Side-chain swaps in a nanobody against a Xanthobacter solute-binding protein

The target was the solute-binding protein family 5 domain-containing protein from Xanthobacter autotrophicus.

Target sequence: MVQFEAHHQRLSREAPASSQGRVSEAKASGFAERAVEGVRVLTLRRDVTWTDGVQTAAIDALLIGPDASFSVVSDADDPADAQADFAQFLPRLIDLVLQTR

Starting nanobody, numbered sequentially along the chain: EVQLQASGGGLVQAGGSLRLSCAASGRISRRAIMAWFRQAPGKEREFVTAISLGGGRTSYTDSVKGRFTISRDNAKNTVYLEMNSLKPEDTAVYYCATLQIYAWELAEFEGLYDYWGQGTQVTVSS

Backbone model:
Amino acid sequence: MVQFEAHHQRLSREAPASSQGRVSEAKASGFAERAVEGVRVLTLRRDVTWTDGVQTAAIDALLIGPDASFSVVSDADDPADAQADFAQFLPRLIDLVLQTR
Amino acid sequence: EVQLQASGGGLVQAGGSLRLSCAASGRISRRAIMAWFRQAPGKEREFVTAISLGGGRTSYTDSVKGRFTISRDNAKNTVYLEMNSLKPEDTAVYYCATLQIYAWELAEFEGLYDYWGQGTQVTVSS
Repeated sequence: MVQFEAHHQRLSREAPASSQGRVSEAKASGFAERAVEGVRVLTLRRDVTWTDGVQTAAIDALLIGPDASFSVVSDADDPADAQADFAQFLPRLIDLVLQTR
Repeated sequence: EVQLQASGGGLVQAGGSLRLSCAASGRISRRAIMAWFRQAPGKEREFVTAISLGGGRTSYTDSVKGRFTISRDNAKNTVYLEMNSLKPEDTAVYYCATLQIYAWELAEFEGLYDYWGQGTQVTVSS
């Protein structure tokens, strides 16, 4: 959804200020949407550079079901781990979204 | 791969206190959720409390609010459950569990948790 992309692009641009200086740079990329069993799954990759030089990666997701939506974050030092964790949990998350009315 | 070690259970009189610990080893997500579930004799396992490691958000089932406090020590990858004003109905095996993604609205659903400790017995005598 266009609002999802715009919202997260704004949050990334504002991260240095909103973190009170703990984040030096954040970048949101890889915006995607797909449907899984009628659940809309919106995802992005978020890369953060901290002021001490450390870098981290996350998959931010929004799962939109017929009656509810849920925000999910898979966060790791290695972006491959963040993606693998998200992929592992996604089927269970879809089942739970569909069961919630 | 994550392993959880729960400890601190025991026998205590009603009104007493206990502190449970759950130490995690292996790769722990910065946004992981750690939770305590309990199973009383003859009952289904139920959610007790959860804490997010990334932001320290907490949630409690109604029957323990005001009596139990969950806390974390991220440097040790350890979560604590301070249980005060214990009642006989708190008697159960207490299990710690972890969810390696952040899905806070779903934290009470035990089926989402992929790693579980072996449990520690808490017995509250009247």

All structures and outcomes here were computed by a model, and remain plausible predictions that no experiment has checked.

Step 1. The swaps A103L/L106V changed the binder's CDR3, where A103 had grazed target S71, V72 and L93, and L106 had rested against target F70 and L96. The variant ranked worse than the start, which remained the running best. L103 reached target F70 and V72, and V106 kept the leucine's partners, so the contacts alone did not explain the drop.

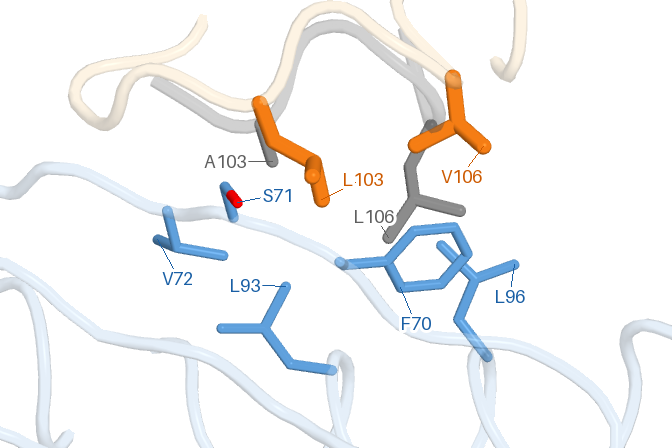
A103L/L106V is shown with old side chains in gray, new ones in orange, and target F70, S71, V72, L93 and L96 in blue. These views use one predicted model apiece and draw its polar contacts as dashes; the discussion ignores those that don't recur across predictions.

Step 2. Y102F/G111Y replaced a tyrosine that lay against target V73 and shared a backbone hydrogen bond with it, and a glycine that brushed target R92. The ranking hardly moved, and neither swap was kept. F102 preserved both interactions, suggesting that the hydroxyl was dispensable. Y111 met target R92, D95 and L96 and hydrogen-bonded to D95, without any net gain for the pair.

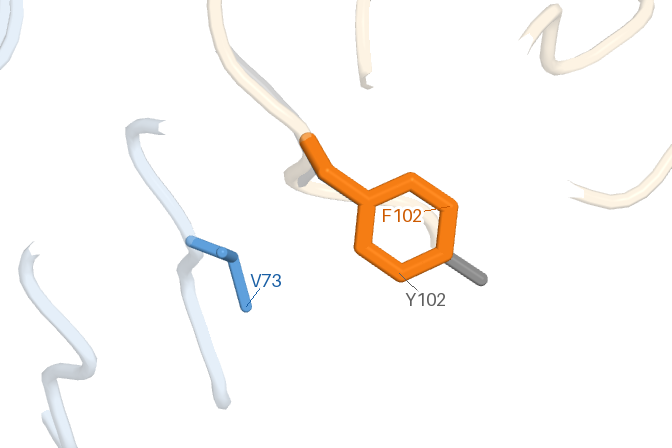
Y102F is shown beside target V73.

Step 3. Before R30V/I101V, R30 in CDR1 had touched target T56 and formed a salt bridge with target D77, while I101 had sat among target S74, D85, F89 and L93. The pair was predicted to be tolerated, with no advantage, and was not adopted. V30 only skimmed target D75, and V101 exchanged target L93 for V72. Nearby contacts shifted too, with binder Q100 reaching target D85, which may have helped offset the lost salt bridge.

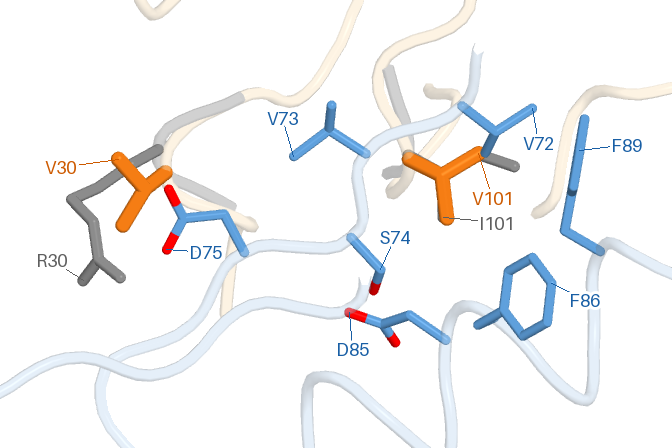
R30V/I101V is shown with target V72, S74, D75, D85 and F89.

Step 4. R30F/L99F put aromatic rings in place of the same arginine, the partner of target T56 and D77, and a leucine that leaned on target F89. By the model, this design was far less likely to bind. F30 lay against target D75, and F99 against target F89 and L93. The bridge to target D77 was gone, as were binder S29's hydrogen bond to target D75 and binder I101's contact with target L93. The rings may have displaced their neighbors.

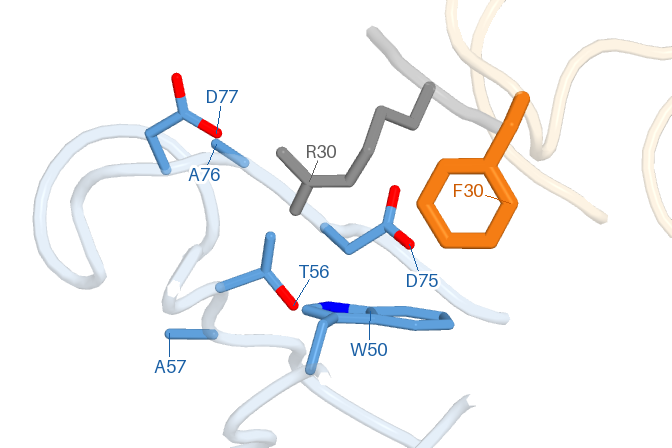
R30F is shown near target W50, T56, D75 and D77.

Step 5. I101W/D114F altered two binder residues that had shared target F89, with I101 also touching target S74, D85 and L93. The result was computed to be strongly unfavorable. The model could not place the binder reliably, leaving no new contacts to read. Tryptophan may have been too large for the space between the target's strand and helix, or removing an acid near target R92 may have been costly.

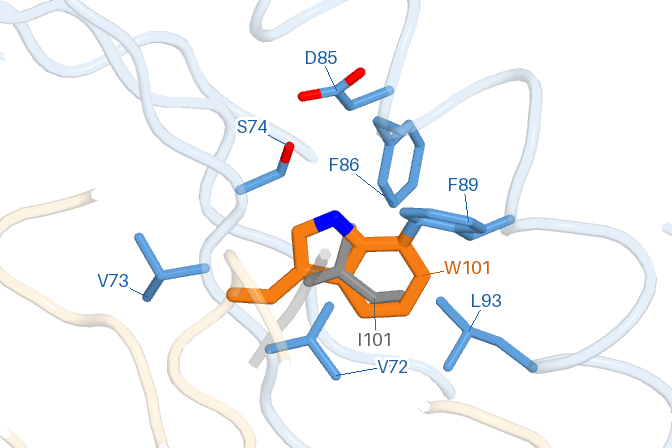
I101W is shown among target V72, S74, D85, F89 and L93.

Step 6. In E105Y/D114R, two CDR3 acids were replaced, E105 from beside target F70 and D114 from beside target F89. This ranked far worse and yielded no dependable complex. An arginine near target R92 could have been repelled, although its effect could not be separated from the tyrosine's.

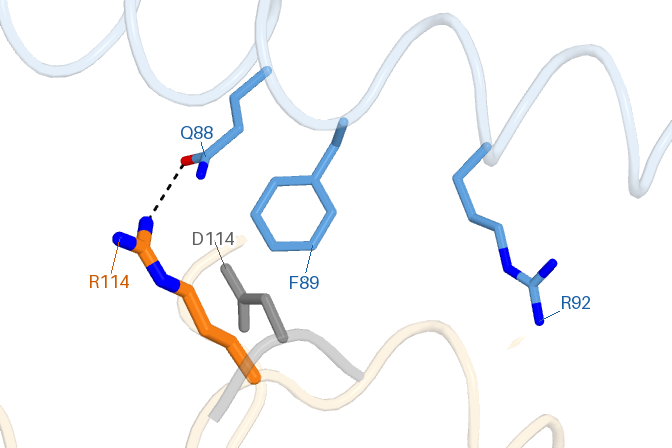
D114R is shown with target Q88, F89 and R92.

Step 7. R30K/L112I changed the arginine at target T56 and D77, and a leucine that touched target L93 and L96 while its backbone hydrogen-bonded to target R92. The swaps were predicted to be damaging. K30 held the salt bridge but left target T56, and I112 retained the leucine's contacts while adding packing against target R92. Charge and hydrophobicity were conserved, so side-chain shape probably mattered at one or both positions.

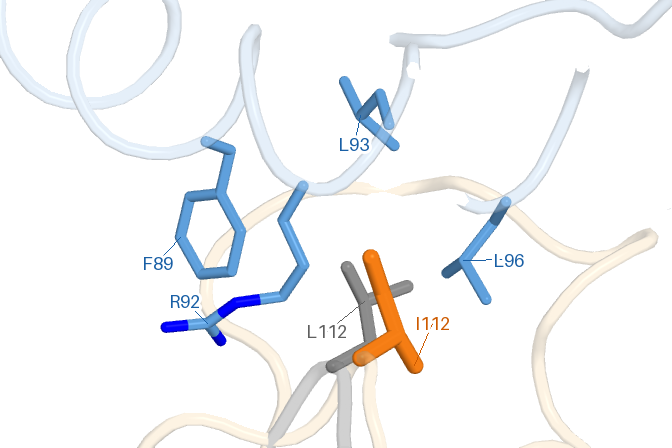
L112I is shown against target F89, R92, L93 and L96.

Step 8. Y102V/L112Y removed the ring beside target V73 and introduced one where leucine had met target R92, L93 and L96. The design ranked far below the running best, and its placement was uncertain. Tyrosine might have crowded the target helix, though valine could also have disturbed the backbone pairing with the target strand.

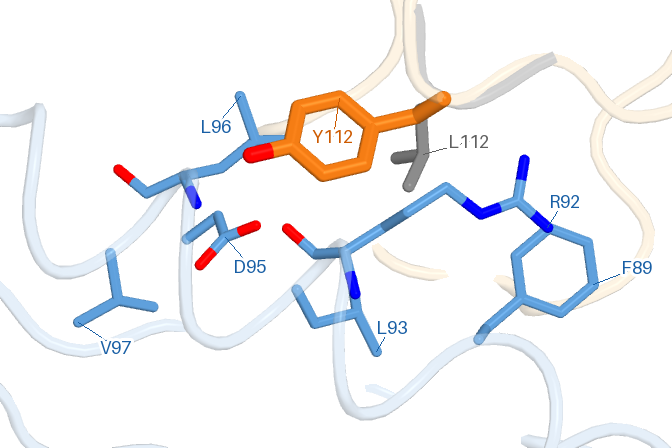
L112Y is overlaid on the earlier design's pose, with target F89, R92, L93 and L96.

Step 9. R27F/Y102R replaced CDR1's R27, which had touched target D81 and made a salt bridge with target D85, along with the tyrosine paired to target V73. Binding became much less likely, by the model, and the start was still the running best. No trustworthy arrangement emerged. Taking a positive charge from this acidic patch was one plausible cause, and adding one beside hydrophobic target V73 was another.

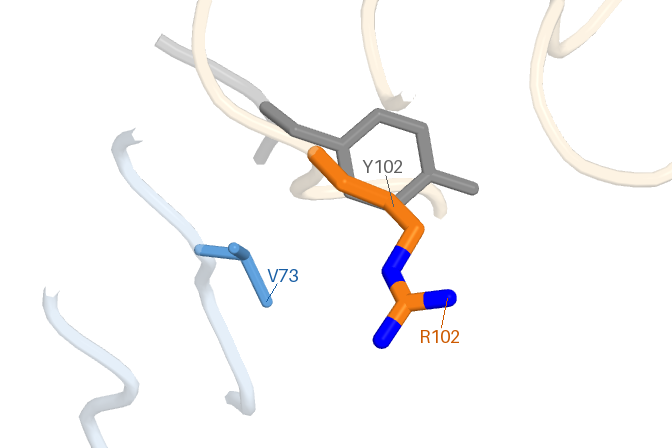
Y102R is shown next to target V73.

Step 10. R31N/S52G involved an arginine that lay on target V73 and D75, close to the like charge of target R46, and a CDR2 serine with no consistent target contact. The pair was computed to be favorable and became the running best. N31 stayed against target D75, binder S29 gained another hydrogen bond to that aspartate, and binder L112 lost its backbone bond to target R92. Relief of charge repulsion was a reasonable explanation, but an indirect effect of G52 could not be excluded.

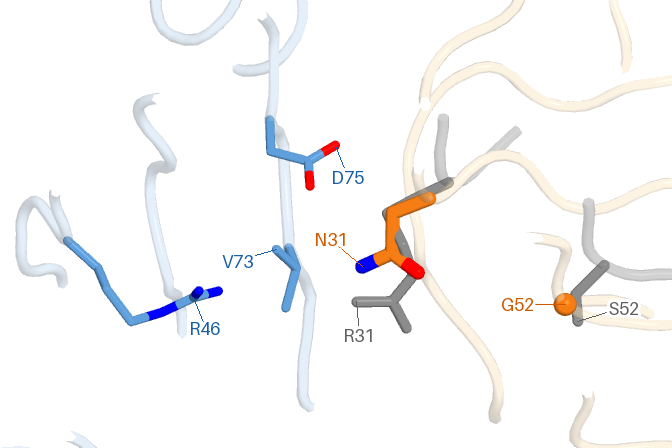
R31N/S52G is shown with target R46, V73 and D75.

Step 11. G111A/L112R acted where G111's backbone now hydrogen-bonded to target R92 and L112 nestled against target R92, L93 and L96. It was predicted to be severely damaging and was discarded. The model settled on no reliable complex. Arginine would plausibly have been a poor match for two leucines and another arginine, and alanine may also have restricted the loop.

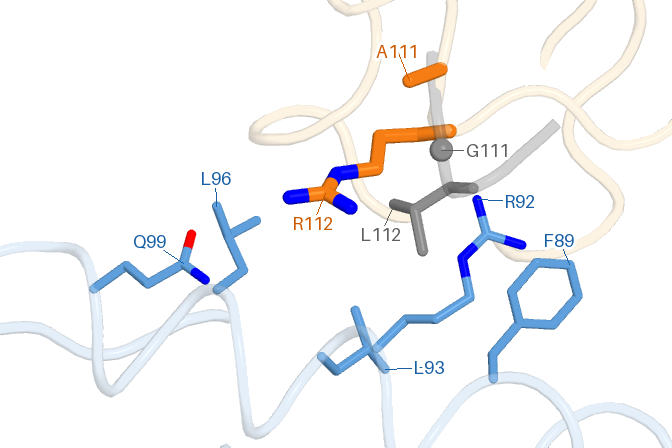
G111A/L112R is shown near target F89, R92, L93 and L96.

Step 12. S29P/Y102F replaced the serine hydrogen-bonded to target D75 and the tyrosine paired with target V73. This variant ranked better, and both swaps were carried forward. P29 only grazed target D75 and D85, F102 kept the backbone bond but not the packing, and binder Q100 reached target F89. Proline might have steadied CDR1 enough to repay the lost hydrogen bonds, but neither swap was tested alone.

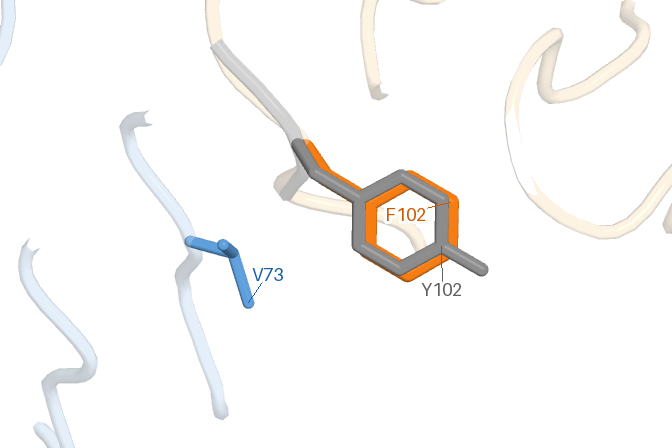
Y102F is shown alongside target V73.

Step 13. L106I/G111E changed the leucine on target F70 and L96 and the glycine bonded to target R92. The computed effect was unfavorable, so the running best stood. Both new residues kept those interactions, but binder L112 lost its packing against target R92 and L93. Either swap may have nudged the loop away from the helix.

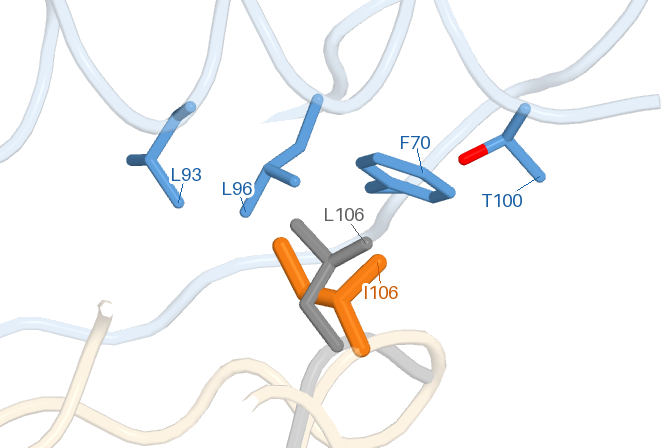
L106I is shown with target F70, L93, L96 and T100.

Step 14. Before P29H/L112Y, the proline had lightly touched target D75 and D85, and the leucine had lain against target R92, L93 and L96. The model rated the variant far less likely to bind and gave it no credible position. As in step 8, an oversized residue at the helix was a possible cause, here confounded by the loss of proline.

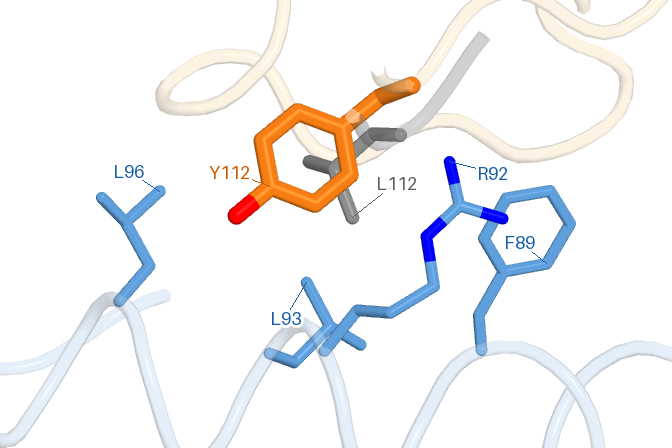
L112Y is shown facing target F89, R92, L93 and L96.

Step 15. A103V/G111D enlarged an alanine that had scarcely reached target S71, V72 and L93, and replaced the glycine whose backbone bonded to target R92. Predicted to be advantageous, the pair entered the running best. V103 settled against target F70 and V72, while D111 lost the bond and only brushed target R92. Binder R27, P29 and L112 gained contact with target D81, D75 and F89, respectively. Valine may have filled a small hydrophobic gap, and aspartate may have complemented the nearby positive charge. Leucine and glutamate at these positions had appeared in poorer designs (steps 1 and 13), perhaps because they were longer or because L106 had changed with them.

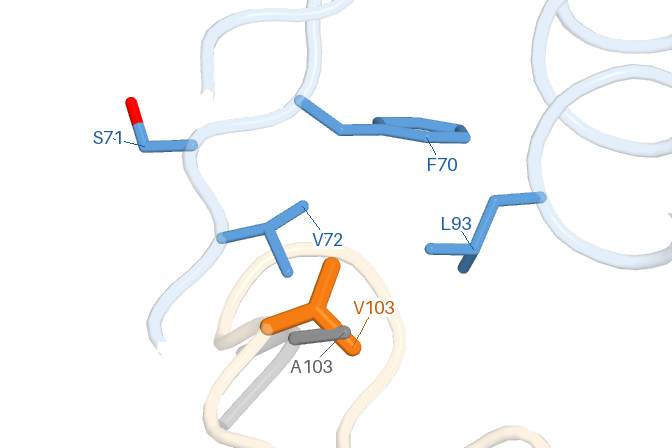
A103V is shown among target F70, S71, V72 and L93.

Step 16. F102L/L112Y exchanged the phenylalanine backbone-bonded to target V73 and the leucine touching target F89, R92 and L96. It ranked far worse and was dropped. No reliable interface was obtained. L112Y had now accompanied a large fall with three different partner swaps, which suggested that tyrosine fitted poorly there, though it was never isolated.

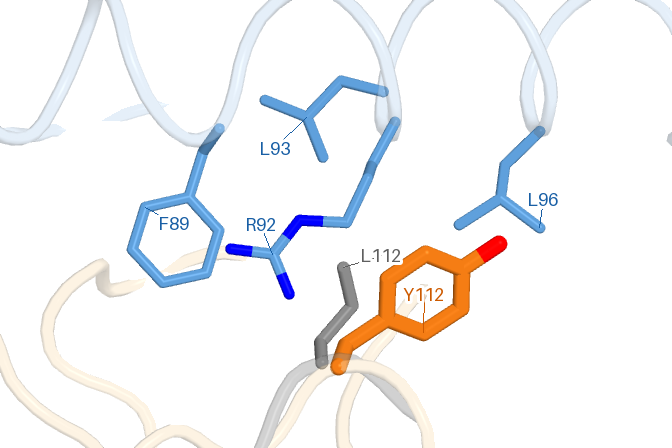
L112Y is laid onto the earlier design's pose, beside target F89, R92, L93 and L96.

The best design overall came from step 15 and carried S29P/R31N/S52G/Y102F/A103V/G111D. It ranked far better than the start, and its interface was predicted with confidence.

Final sequence: EVQLQASGGGLVQAGGSLRLSCAASGRIPRNAIMAWFRQAPGKEREFVTAIGLGGGRTSYTDSVKGRFTISRDNAKNTVYLEMNSLKPEDTAVYYCATLQIFVWELAEFEDLYDYWGQGTQVTVSS

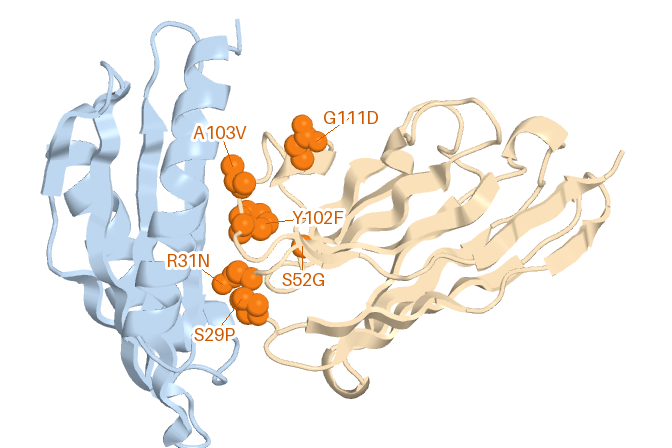
The final complex is shown with the target in pale blue, the binder in pale orange, and side chains that differ from the start as orange spheres.

The predictions favored a binder whose CDR3 covered the target's hydrophobic strand and helix surface (F70, V72, F89, L93 and L96) with mostly medium-sized aliphatic side chains: L99, I101, V103, L106 and L112, joined by F109. An aromatic residue at binder position 102, with or without a hydroxyl, suited the backbone pairing with target V73. Around this core, binder R27 formed a salt bridge with target D85, and binder D114 bridged to target R92 and hydrogen-bonded to target Q88. Binder E105 bonded to the backbone of target S71. In CDR1, P29 and a neutral N31 lay against target D75, while R30 rested on target W50 and T56.

Because swaps came in pairs, the warnings remained inferences. The predictions disfavored designs with aromatic bulk at binder positions 99, 101 or 112, with beta-branched replacements for L106 or L112, or without the charges of R27 or D114. They also argued against positive side chains near target R46 or R92.